Mutational analysis of a minibinder against a Deinococcus DUF559 domain-containing protein

Target sequence: MPGLSQAIQHAEAQEDIGSVLAAQLDAAGLRYIREHRFLPPRKWRLDYFFPERQLAVELEGINHRKRDRYGRDLEKYNAAATAGLTLLRFTAVQVHDETALREIAAFLEVQL

Starting binder sequence: SAEFLDALAEYAYLIEQKGDYEKAIKLYERLVEISDELADEAAEDGEKFETNIYEFFAGVGDEAIDRLEEKLKKKKNQ

The predicted pose of the binder on its target:
């Protein structure tokens, strides 16, 4: 029976995926802002923000939260688009196989 | 809180083990509903770690509901 300790391990695993991407971005010399509030006073935060090209990057959860069950993600992402941000979304697999890094670098016009 | 969700999940699982799948499904539906509300609140506050904990419990509930609904469907078809 999954319980609180597995929930904590799951949350730690999600943080680890973010740490993997951050390490990849750092190694590539790319500048970014973590947990960027793009539309104050709304409390929404973007996982990664690259101000040079107004790029927002969001990491998809490894659970069922991909569905827009409560409209939360849809509203946030539409607001980002209306604010002029480009949004890319990546899975854990795409972080680990460096697809995310390559696509981010390509958008930023940076050679790896 | 995460402790409340843990207790609710344990209770739903106990009811499942006793074979009362209809009641267990209702408890797991409560788990999903409350977990999603807490995840939404945490996400709006930028609390990523807590959001992931709550989303985990929502996933536990969703998975259990799917499993138990299949078991109930097989019982009704017999």
């Amino acid at each position: 029976m999954p319980g609180l300790s597995q929930a904590i391990q799951h949350a730690e695993a999600q943080e680890d995926i973010g740490s993997v991407l951050a390490a990849q971005l750092d190694a590539a010399g790319l500048r970014y802002i973590r947990e960027h509030r793009f539309l104050p006073p709304r409390k929404w935060r973007l996982d990664y923000f690259f101000p040079e090209r107004q790029l927002a990057v969001e990491l998809e959860g490894i659970n069922h939260r991909k569905r827009d069950r409560y409209g939360r993600d849809l509203e946030k992402y539409n607001a980002a688009a209306t604010a002029g941000l480009t949004l890319l979304r990546f899975t854990a697999v795409q972080v680990h196989d460096e697809t995310a890094l390559r696509e981010i670098a390509a958008f930023l016009e940076v050679q790896l | 809180s995460a402790e409340f969700l843990d207790a609710l999940a344990e209770y739903a699982y106990l009811i499942e083990q006793k074979g009362d799948y209809e009641k267990a499904i209702k408890l797991y539906e409560r788990l999903v509903e409350i977990s999603d509300e807490l995840a939404d609140e945490a996400a709006e506050d930028g609390e990523k770690f807590e959001t992931n904990i709550y989303e985990f419990f929502a996933g536990v509930g969703d998975e259990a509901i799917d499993r138990l609904e299949e078991k109930l469907k097989k019982k009704k078809n017999q």

Every structure and binding outcome described here is a computational prediction, not a measurement.

Round 1. E10Q+D40Q is predicted to be binding-neutral, so the starting design remains the parent, the best design so far. Binder position 10, in helix 1, only grazes the target's N-terminus with either side chain. In helix 2, Gln40 gives up the salt bridge from Asp40 to target Arg72, suggesting that this pairing is dispensable here.

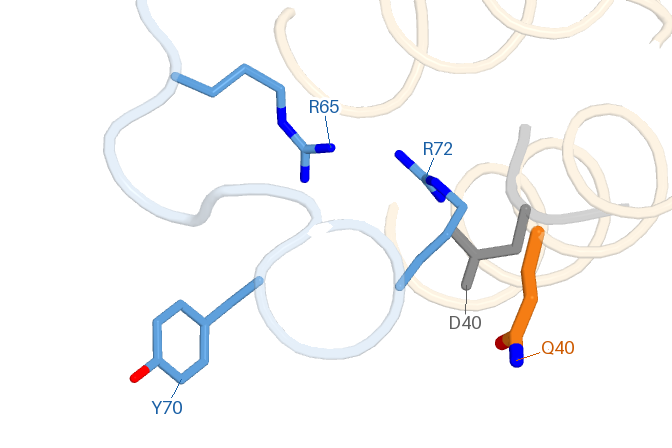
D40Q beside target Arg65, Tyr70 and Arg72, with the old side chain gray, the new one orange and target residues blue. Only one of the repeated predictions is pictured each time, with dashes for its possible hydrogen bonds; only those that persist from model to model count as bonds in the text.

Round 2. The E10K variant's affinity is estimated to be close to that of the parent, which is retained. Lys10, like Glu10, merely brushes target Met1, which probably explains why reversing the charge matters little.

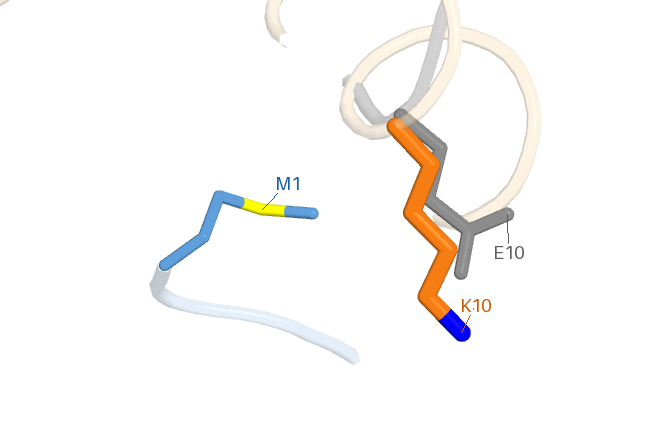
E10K beside target Met1.

Round 3. In the model, D45E+D62E performs better than the parent and replaces it. Glu45, in helix 2, keeps the salt bridge to target Lys43 and adds packing against it. Glu62, in helix 3, shifts its salt bridge from target Arg67 to Arg65 and packs against both. Binder Lys48 gains a hydrogen bond to the backbone of target Arg45, and binder Asp66 pairs with target Lys66. The longer acids may reach these basic loops more easily, though their contributions are not separated.

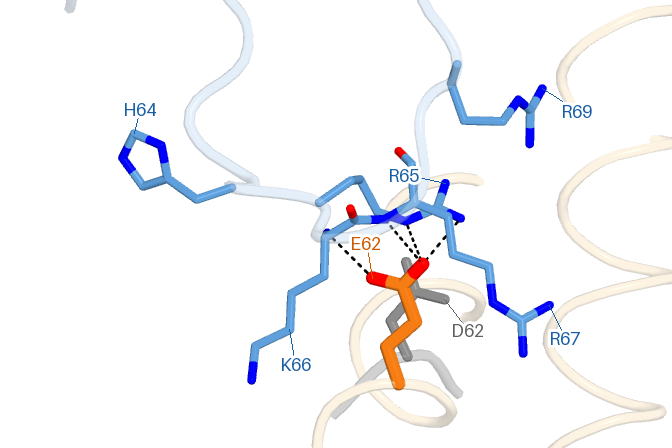
D62E with target His64, Arg65, Lys66, Arg67 and Arg69.

Round 4. With I53Q, modelled binding drops, and the mutation is discarded. Gln53, in helix 3, still rests on target Ala7, but binder Phe57 loses contact with target Leu4 and binder Glu55 loses a backbone hydrogen bond to target Asn63. A polar amide probably suits this nonpolar face of the target helix less well than isoleucine.

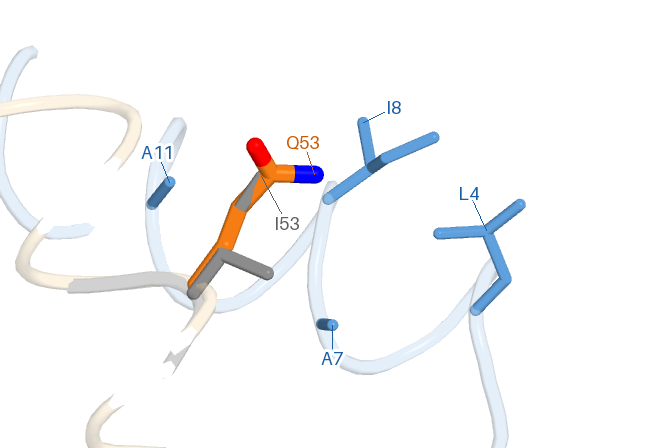
I53Q with target Leu4, Ala7, Ile8 and Ala11.

Round 5. A43L+E45Q+E55P+A58G is a large predicted loss for binding and is set aside. No reliable pose emerges, so the new contacts are unknown. The mutations remove the charges that pair binder Glu45 with target Lys43 and binder Glu55 with target Arg65 and Arg72. Proline and glycine may also destabilize helix 3, but no single cause can be assigned.

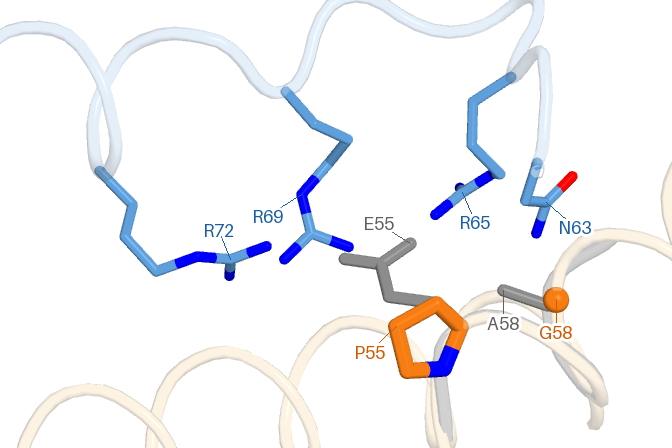
E55P and A58G, laid onto the parent's pose, with target Asn63, Arg65, Arg69 and Arg72.

Round 6. The affinity of D36W+D40W+G46W+F57S is estimated to be far below the parent's; the variant cannot be placed with confidence and is dropped. Bulky tryptophans replace a loop glycine and the helix 2 aspartates that pair with target Arg65 and Arg72. Serine replaces the ring that covers target Gly3, Leu4 and Ala7. Crowding, lost charge and lost packing could all contribute.

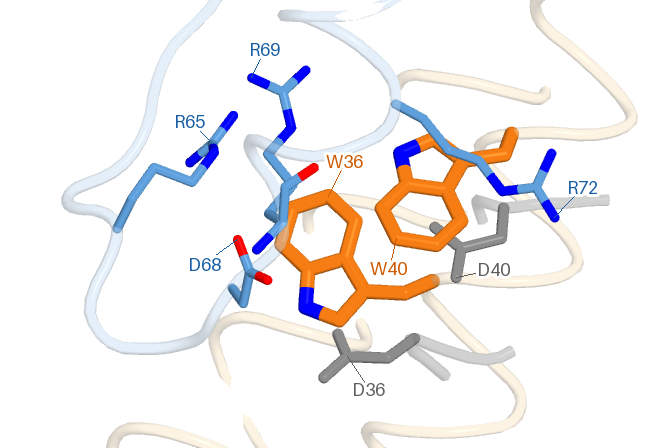
D36W and D40W with target Arg65, Asp68, Arg69 and Arg72.

Round 7. F56Y is predicted to perform on par with the parent and is not adopted. Either ring at this helix 3 position lies against target Pro2, Gln6, Ala7 and His10. The hydroxyl appears tolerated, although binder Glu55 loses its backbone hydrogen bond to target Asn63.

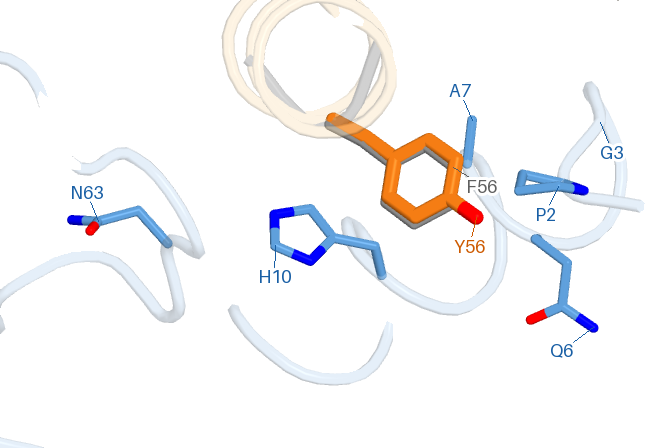
F56Y with target Pro2, Gly3, Gln6, Ala7, His10 and Asn63.

Round 8. K48L lowers binding, according to the model, and the parent stands. Lys48, early in helix 3, forms salt bridges with target Glu35 and Asp47 and hydrogen-bonds to the backbone of target Arg45. Leucine can do neither and only skims Glu35. This acidic site seems to favor a positive charge, despite target Lys76 nearby.

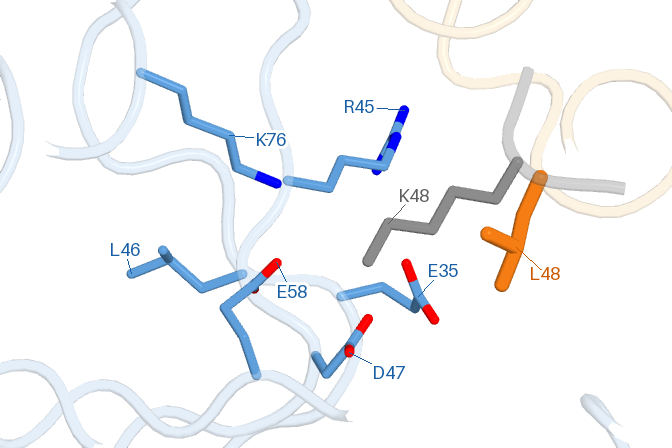
K48L with target Glu35, Arg45, Leu46, Asp47, Glu58 and Lys76.

Round 9. E45R is a predicted loss for binding and is not kept. Binder Glu45 packs and pairs with target Lys43, whereas arginine hardly reaches it, plausibly because the like charges repel. Binder Lys48 also loses its hold on target Arg45, and a new salt bridge from binder Asp36 to target Arg72 does not compensate.

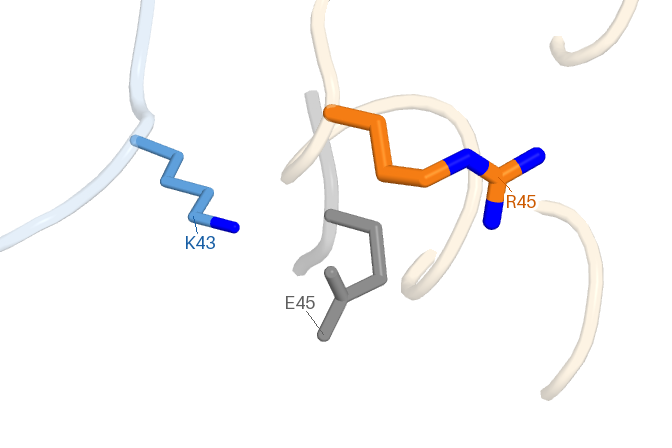
E45R beside target Lys43.

Round 10. The I53E variant's affinity is estimated to be lower than the parent's, so Ile53 stays. Glutamate still touches target Ala7, and the contacts alone do not explain the decline. Together with round 4, it suggests that polar groups, charged or neutral, are costly to bury here.

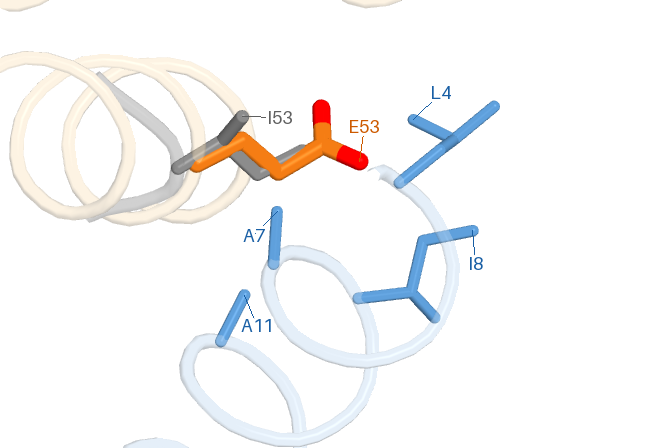
I53E with target Leu4, Ala7, Ile8 and Ala11.

Round 11. F49L performs worse than the parent in the model and is discarded. Phe49, in helix 3, spans target Ala11, Glu12 and Glu15, while leucine reaches only Ala11. Neighboring binder Lys48 loses its contacts with target Arg45. The broad ring appears to supply coverage that a smaller hydrophobic group cannot.

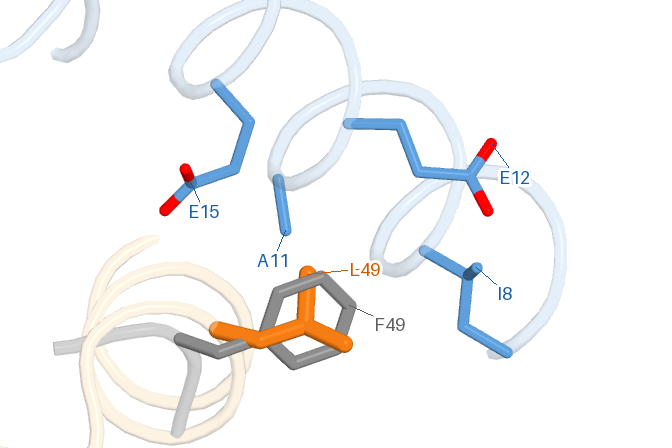
F49L with target Ile8, Ala11, Glu12 and Glu15.

Round 12. With A43S+E55H+F56V+D66N, computed binding falls sharply, no dependable pose is found, and the parent is retained. The binder loses the acids that pair with target Arg65 and Arg72 (Glu55) and Lys66 (Asp66), along with the ring that lies over target Pro2 and His10. Any of these losses could be responsible.

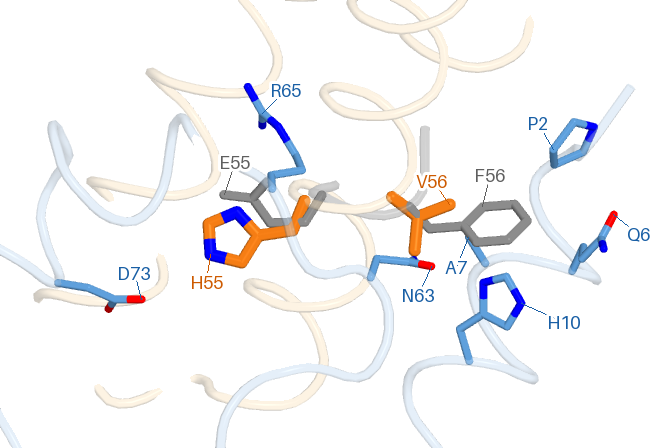
F56V and E55H with target Pro2, Gln6, Ala7, His10, Asn63, Arg65 and Asp73.

Round 13. D36N+D40Y+F57Y+E62K is a large predicted loss for binding and is rejected. The complex is too uncertain to give new contacts. Acids facing target Arg65 and Arg72 are removed, and Lys62 introduces a positive charge that this basic loop may repel. The effect of adding a hydroxyl to binder Phe57 cannot be separated out.

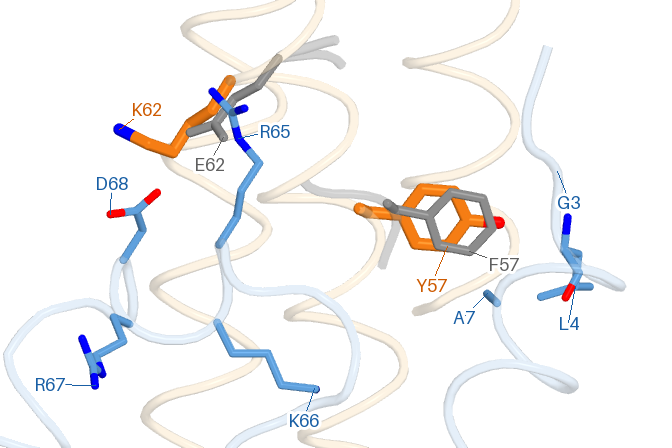
F57Y and E62K with target Gly3, Leu4, Ala7, Arg65, Lys66, Arg67 and Asp68.

Round 14. The affinity of D36E+E62D is estimated to be lower than that of the parent, which stays. Both acids still form salt bridges with target Arg65, but the shorter Asp62 no longer packs against Arg65 and Arg67, and binder Lys48 loses contact with target Arg45. Side-chain length thus seems to matter as well as charge, though either mutation could account for the result.

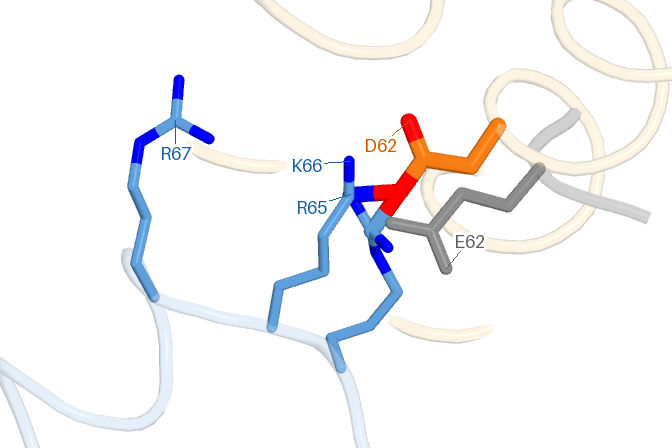
E62D with target Arg65, Lys66 and Arg67.

Round 15. A43Y is predicted to outperform the parent and is carried forward. Ala43, in helix 2, touches only target Arg72. Tyrosine packs against target Trp44, Arg72 and Lys76 and hydrogen-bonds to Asp73. Binder Glu44 and Gly46 gain hydrogen bonds to target Trp44 and Arg45, respectively, while binder Glu55 loses its bond to target Asn63. The ring probably fills space that alanine leaves empty, with its hydroxyl finding a polar partner.

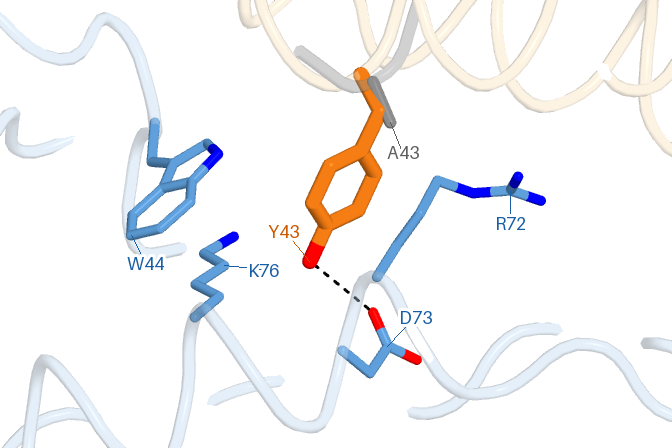
A43Y with target Trp44, Arg72, Asp73 and Lys76.

Round 16. With S1A+Y11F+Y13D+E37R, modelled binding rises, and the variant becomes the parent. Binder positions 1, 11 and 37 make no lasting target contact, and Asp13, in helix 1, rests on target Met1 as tyrosine did. Elsewhere, binder Asp36 and Glu62 gain hydrogen bonds to target Arg69 and Lys66, respectively, while binder Glu44 loses its bond to target Trp44. The mutated residues' own contacts do not explain the gain, which may be indirect.

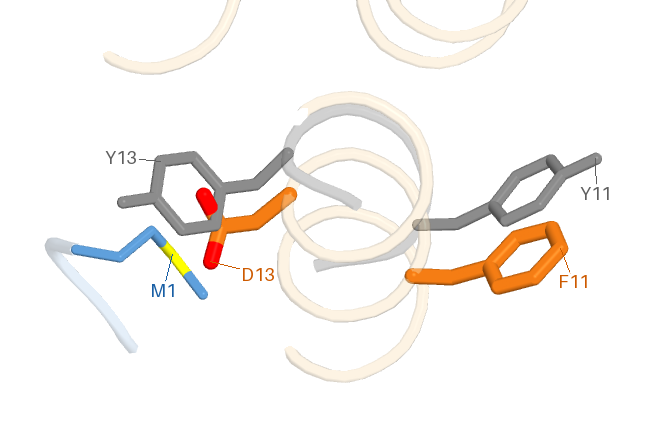
Y13D and Y11F with target Met1.

Round 17. D40S+Y43V+F49D+D66I is a large predicted loss for binding and is not kept. Ser40 forfeits salt bridges to target Arg69 and Arg72, Val43 touches only Arg72, and Ile66 loses target Lys66. Asp49 replaces aromatic packing with a negative charge near target Glu15. Binder Asp36 also lets go of target Arg69. These losses probably add up, but their shares are unknown.

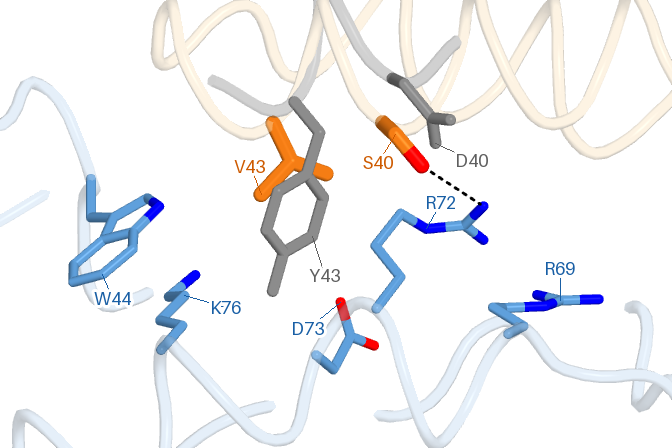
Y43V and D40S with target Trp44, Arg69, Arg72, Asp73 and Lys76.

The best design overall comes from round 16 and carries S1A+Y11F+Y13D+E37R+A43Y+D45E+D62E. It has a confidently modelled interface and is predicted to bind far better than the starting design.

Final binder sequence: AAEFLDALAEFADLIEQKGDYEKAIKLYERLVEISDRLADEAYEEGEKFETNIYEFFAGVGEEAIDRLEEKLKKKKNQ

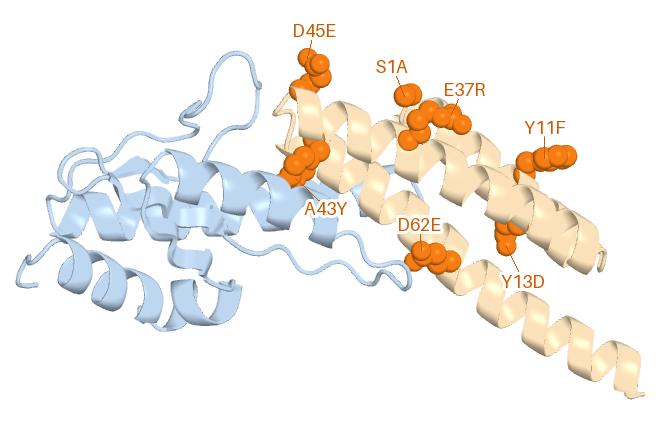
The final complex, with the target pale blue, the binder pale orange and side chains that differ from the start as orange spheres.

The predictions favor a binder that lays hydrophobic side chains along the target's N-terminal helix: phenylalanine at binder position 49, isoleucine at 53 and phenylalanine or tyrosine at 56, with Phe57 completing the patch. They also favor tyrosine at 43, reaching target Trp44 and Asp73, and lysine at 48, facing target Glu35 and Asp47.

The target's basic loops are best met with acids. Binder Glu45 pairs with target Lys43, while binder Asp36, Asp40, Glu55, Glu62 and Asp66 line the stretch from target Arg65 to Arg72. Evidence for this latter group comes only from combined mutations, and Asp40 is replaceable by glutamine in the starting design. Binder position 10 tolerates either charge.

The models disfavor polar residues at binder position 53, leucine at 48 or 49, and arginine at 45. Less specifically, they argue against combinations that strip away several acids, especially alongside a lost aromatic ring or helix-breaking residues in helix 3.